Designing a minibinder for a Deinococcus sonorensis response regulator

A tryptophan sits on a helix of this target, beside a phenylalanine and near a pair of tyrosines. This aromatic patch belongs to a response regulator from Deinococcus sonorensis, and our binder is a helical protein of 70 residues. All structures and binding effects here are predicted by computation, and none is measured.

Target sequence: MLSAPDLLLVEDNNATGTLILSALSYVTPAPRCQIVPSGEAALSVLSAAEGPAQWPRLIVLDLILPGMSGFSLLRHLSDHPQLCRIPVVVLSVSHAEDDILASYKGYASSYLVKPHTFDDWVHMFQALLDFWLRTATLVPRRL

Starting binder: SLEEAVKFYFESNLELIKKDPDLFLENLLHNVKYMNPEGKEILKKVVDYVAPYMPDKEKYEEFKKEILSQ

At the start, the binder's first helix lies across the target's F131, W132 and Y104. Its second helix runs past the target's Y107 and S109, and a loop leads into a third. Each mutant is compared with the parent sequence, meaning the best design so far.

What does E26S do in the binder's second helix? Result: predicted binding is essentially unchanged. The glutamate hydrogen-bonds to the target's Y107 and packs against it, while the short serine only grazes the ring. That hydrogen bond appears dispensable, and the parent sequence stays.

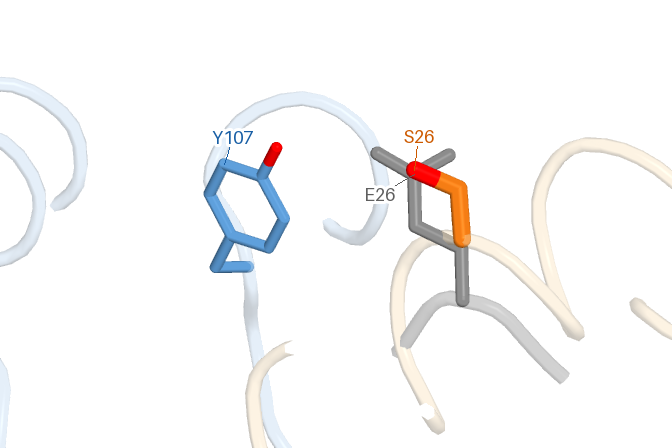
E26S beside the target's Y107, with the old side chain gray, the new one orange and target residues blue. Throughout, dashed lines are the polar contacts of just the one model drawn; a bond that most other predictions lack is treated as absent in the text.

What about H30V, one turn along? Result: the calculation has no real preference. Histidine rests on the target's Y107, whereas valine finds no lasting partner. Binder E26 also stops packing on Y107, and binder N27 on the target's Y104. These contacts seem to contribute little, and the substitution is not kept.

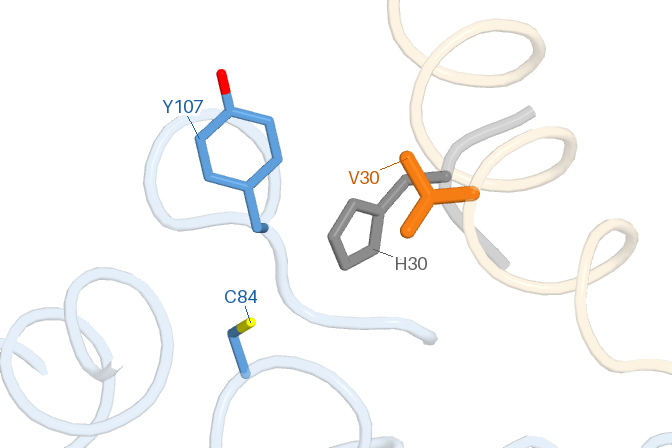
H30V with the target's C84 and Y107.

How does N13H fare in the first helix? Result: predicted binding is much stronger. Asparagine packs on the target's Y104 and hydrogen-bonds to it. Histidine keeps the packing, adds the target's S110, and bonds instead to the backbone of S109. Elsewhere, binder M35 gains the target's W132 and binder I42 gains F131, though binder E26 leaves Y107 and L2 leaves R134. A ring that can both pack and hydrogen-bond plausibly seats the whole binder better. This mutant becomes the parent sequence.

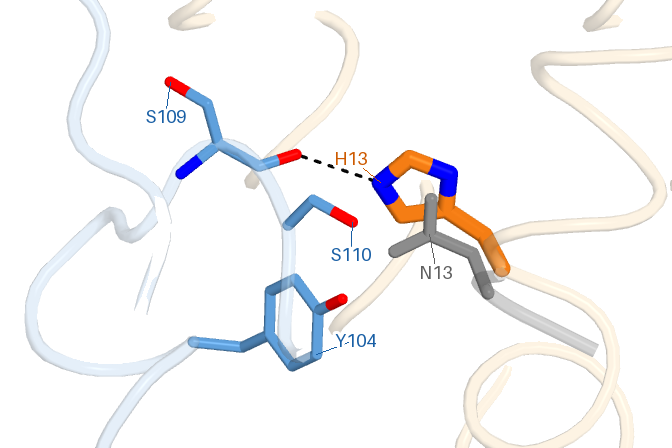
N13H with the target's Y104, S109 and S110.

What follows from N36P, in the loop after the second helix? Result: the calculation strongly disfavors it. Asparagine packs on the target's T137, while proline only brushes T135 and T137. Binder F8 and I42 lose the target's F131, and M35 loses W132, as the start of the first helix picks up D130, F131 and R134. Proline restricts the backbone, which may force this shift.

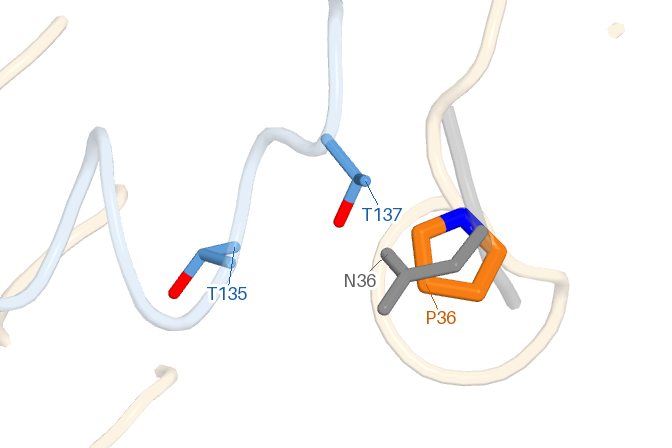
N36P with the target's T135 and T137, the old binder laid onto the new pose.

And L43W, in the third helix? Result: this mutant is far inferior by the score. Leucine scarcely reaches the target's F131, and tryptophan makes no stable target contact. Binder M35 again loses W132, and I42 loses F131. The bulky ring may disturb the binder's own packing and displace these neighbors.

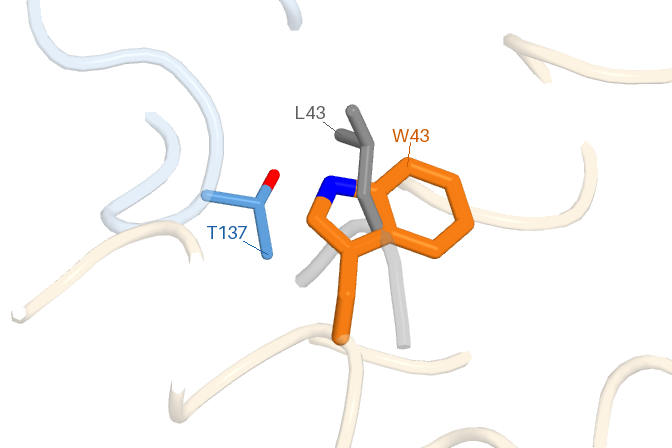
L43W with the target's T137, the old binder laid onto the new pose.

What happens with L16M, in the first helix? Result: predicted binding is weaker. Leucine packs on the target's Y104, and methionine reaches both Y104 and L101. The contacts do not explain the loss, but they show that touching more of the target need not help.

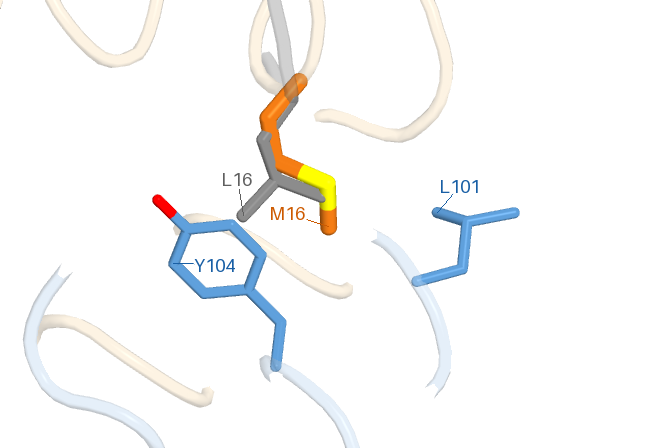
L16M with the target's L101 and Y104.

Back in the loop, what does N36L do? Result: predicted binding is sharply reduced. Leucine packs on the target's T137 just as asparagine does, yet the wider interface shifts as it did with proline, losing the same contacts with F131 and W132. Proline's rigidity therefore cannot be the whole story. Asparagine may support a loop shape that neither replacement holds.

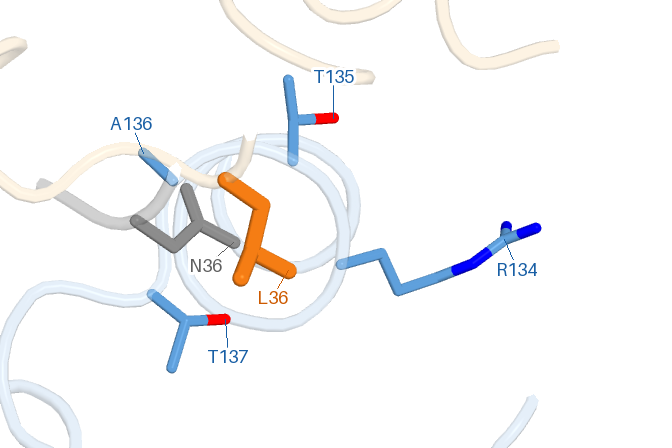
N36L with the target's R134, T135, A136 and T137.

How does M35S fare next door? Result: it is disfavored by the calculation. Methionine lies against the target's F131, W132 and A136, while serine touches only L138. Binder Y34 gains the target's C84 and I42 gains T135, but these apparently cannot make up for uncovering the aromatic pair.

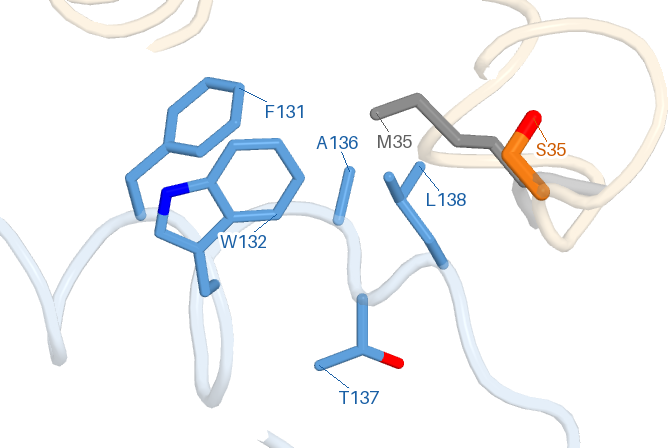
M35S with the target's F131, W132, A136, T137 and L138.

What comes of I42L, in the third helix? Result: the mutant is inferior by the score. Both isomers pack on the target's F131, so the contacts offer no explanation. Their different branching may affect how closely they fit.

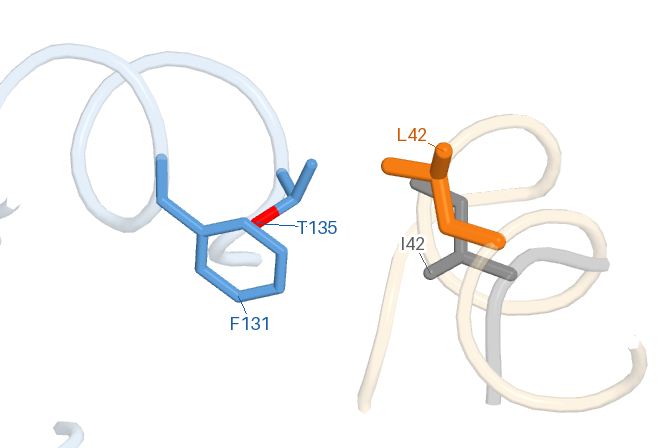
I42L with the target's F131 and T135.

What does M35F do in the loop? Result: predicted binding is reduced. Phenylalanine keeps methionine's contacts with the target's F131, W132 and A136 and adds L138, while binder N27 stops packing on Y104. With serine also disfavored, this position seems to need both hydrophobic reach and a flexibility that a rigid ring lacks.

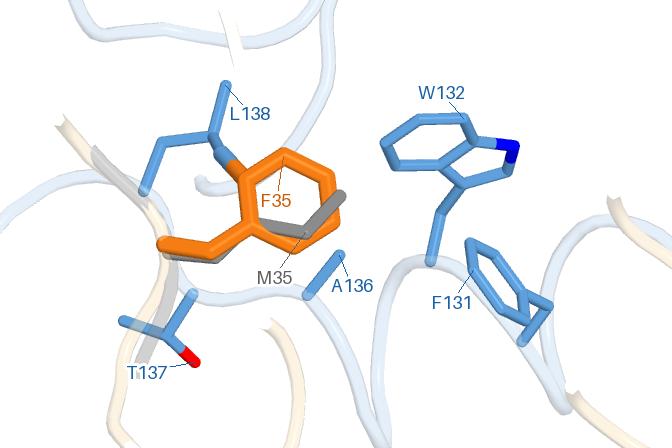
M35F with the target's F131, W132, A136, T137 and L138.

How does L16I compare in the first helix? Result: predicted binding is weaker. Isoleucine packs on the target's Y104 as leucine does, and the contacts leave the difference unexplained. The parent sequence still carries N13H alone.

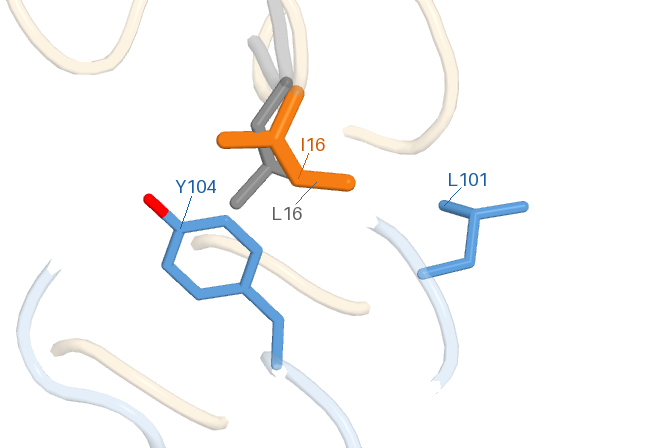
L16I with the target's L101 and Y104.

What is the effect of N31R, in the second helix? Result: predicted binding is improved. In this parent sequence, asparagine only skims the target's S109 and W132. Arginine packs on P87 and W132 and hydrogen-bonds to S109 and the backbone of R85, although binder N27 loses its packing on Y104. The long chain and polar tip appear to suit a spot that offers both nonpolar surface and hydrogen-bond acceptors. N31R joins N13H in the parent sequence.

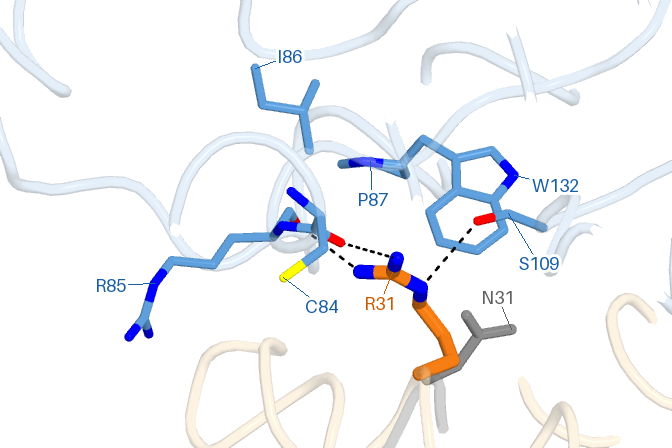
N31R with the target's C84, R85, I86, P87, S109 and W132.

With that arginine in place, what does the reversal H13N do? Result: predicted binding is much weaker. Asparagine hydrogen-bonds to the target's Y104 and S110 but gives up histidine's bond to the S109 backbone. Binder M35 loses W132 and T135, and F8 moves from the target's F131 to M124. Histidine thus matters with either residue at binder position 31, probably by setting how the binder sits.

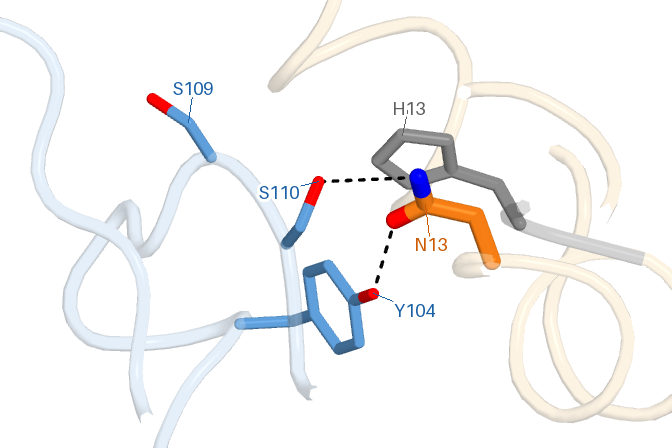
H13N with the target's Y104, S109 and S110.

How does N36P fare in this parent sequence? Result: it is again far inferior by the score. Asparagine now hydrogen-bonds to the backbone of the target's R134, and its own backbone bonds to that of T135. Proline, which has no amide hydrogen to donate, makes neither bond and packs on T137 and L138. Binder M35 loses F131, W132 and T135, suggesting again that the loop positions this methionine.

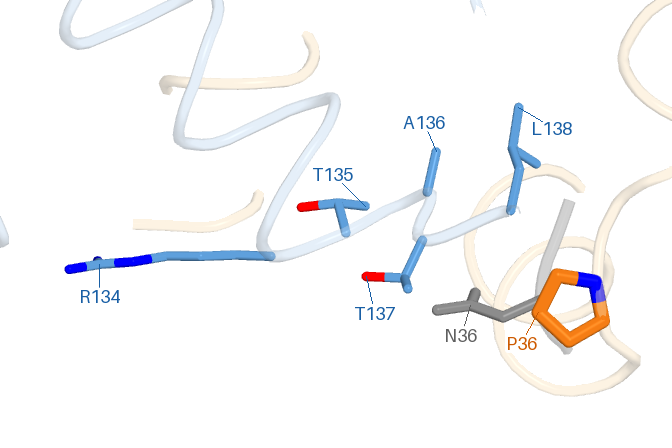
N36P with the target's R134, T135, A136, T137 and L138.

What about H30R, in the second helix? Result: the calculation disfavors it. Arginine keeps histidine's packing on the target's Y107 and reaches S78, bonding to its backbone. However, binder N27 loses its bond to the A108 backbone, N36 its backbone bond to T135, and L23 its contact with L101. Since valine was tolerated earlier, the cost may come from arginine's longer reach unsettling the interface.

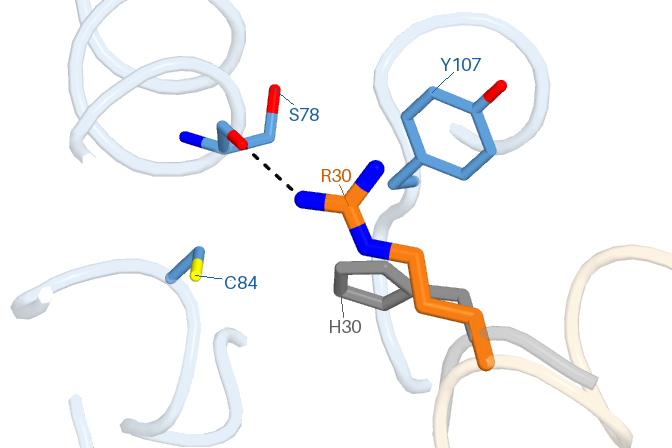
H30R with the target's S78, C84 and Y107.

What does the charge reversal E15R do in the first helix? Result: predicted binding is about the same. Glutamate hardly meets the target's I100, while arginine hydrogen-bonds to the backbone of H95. Binder N27 gains packing on Y104 and Y107 but loses its bond to A108. These changes may cancel, and the parent sequence stays.

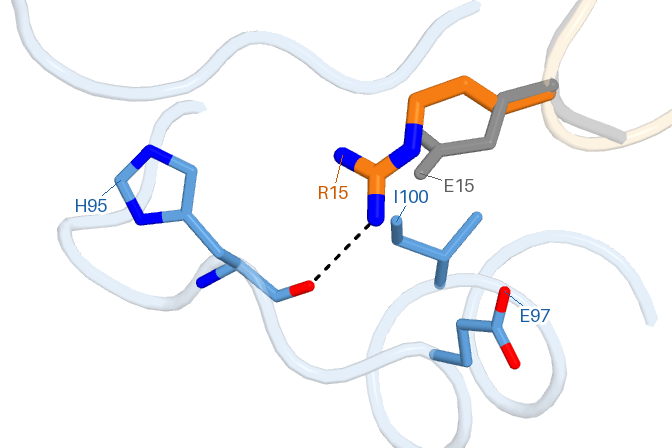
E15R with the target's H95, E97 and I100.

How does L16I fare alongside N31R? Result: the score now shows no clear difference. Either side chain packs on the target's Y104, while binder N27 gains Y104 and H30 bonds to the backbone of C84. The earlier penalty may depend on the surrounding sequence, but isoleucine offers no advantage and is not kept.

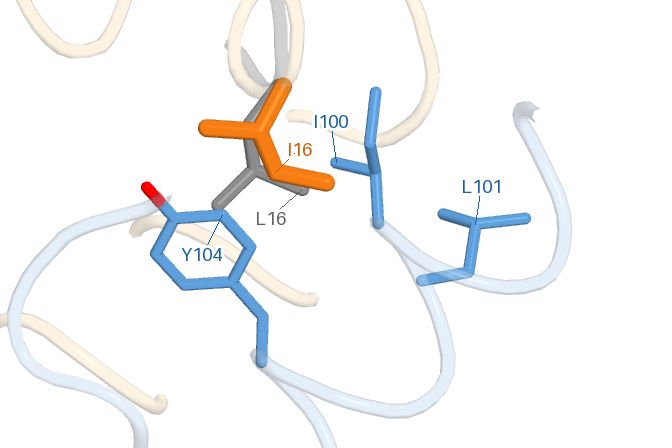
L16I with the target's I100, L101 and Y104.

The best design carries N13H and N31R. Its predicted binding is much stronger than that of the starting binder, and its interface is modelled with confidence.

Final binder: SLEEAVKFYFESHLELIKKDPDLFLENLLHRVKYMNPEGKEILKKVVDYVAPYMPDKEKYEEFKKEILSQ

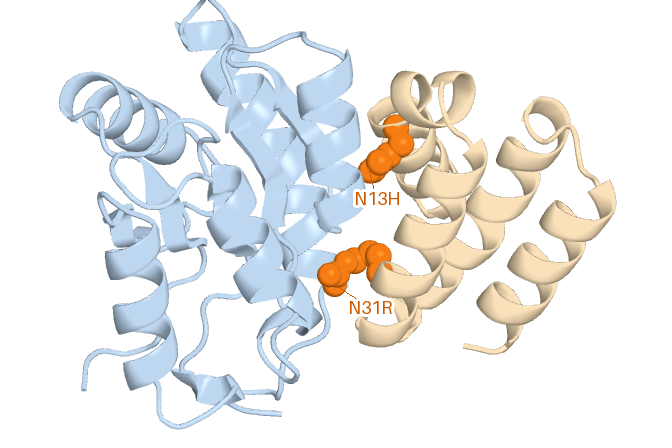
The final complex, with the target pale blue, the binder pale orange and side chains that differ from the start as orange spheres.

What, then, does this target want? The predictions favor hydrophobic cover over its F131 and W132, supplied by binder A5, F8, Y9, M35 and I42. Flexible methionine is preferred at binder position 35, isoleucine at 42 and asparagine at 36, where it meets the target's backbone. Around the target's S109, they favor side chains that both pack and hydrogen-bond, namely histidine at binder position 13 and arginine at 31. Binder L16, L23 and N27 attend the target's Y104, while binder K19 and E38 form salt bridges with E97 and R134, whose worth is untested.

Binder positions 15 and 26 tolerate the substitutions tried, as 30 tolerates valine. The predictions argue against proline or leucine at 36, tryptophan at 43, serine or phenylalanine at 35, methionine at 16 and arginine at 30. Above all, they disfavor changes that draw the binder's M35 away from the target's W132.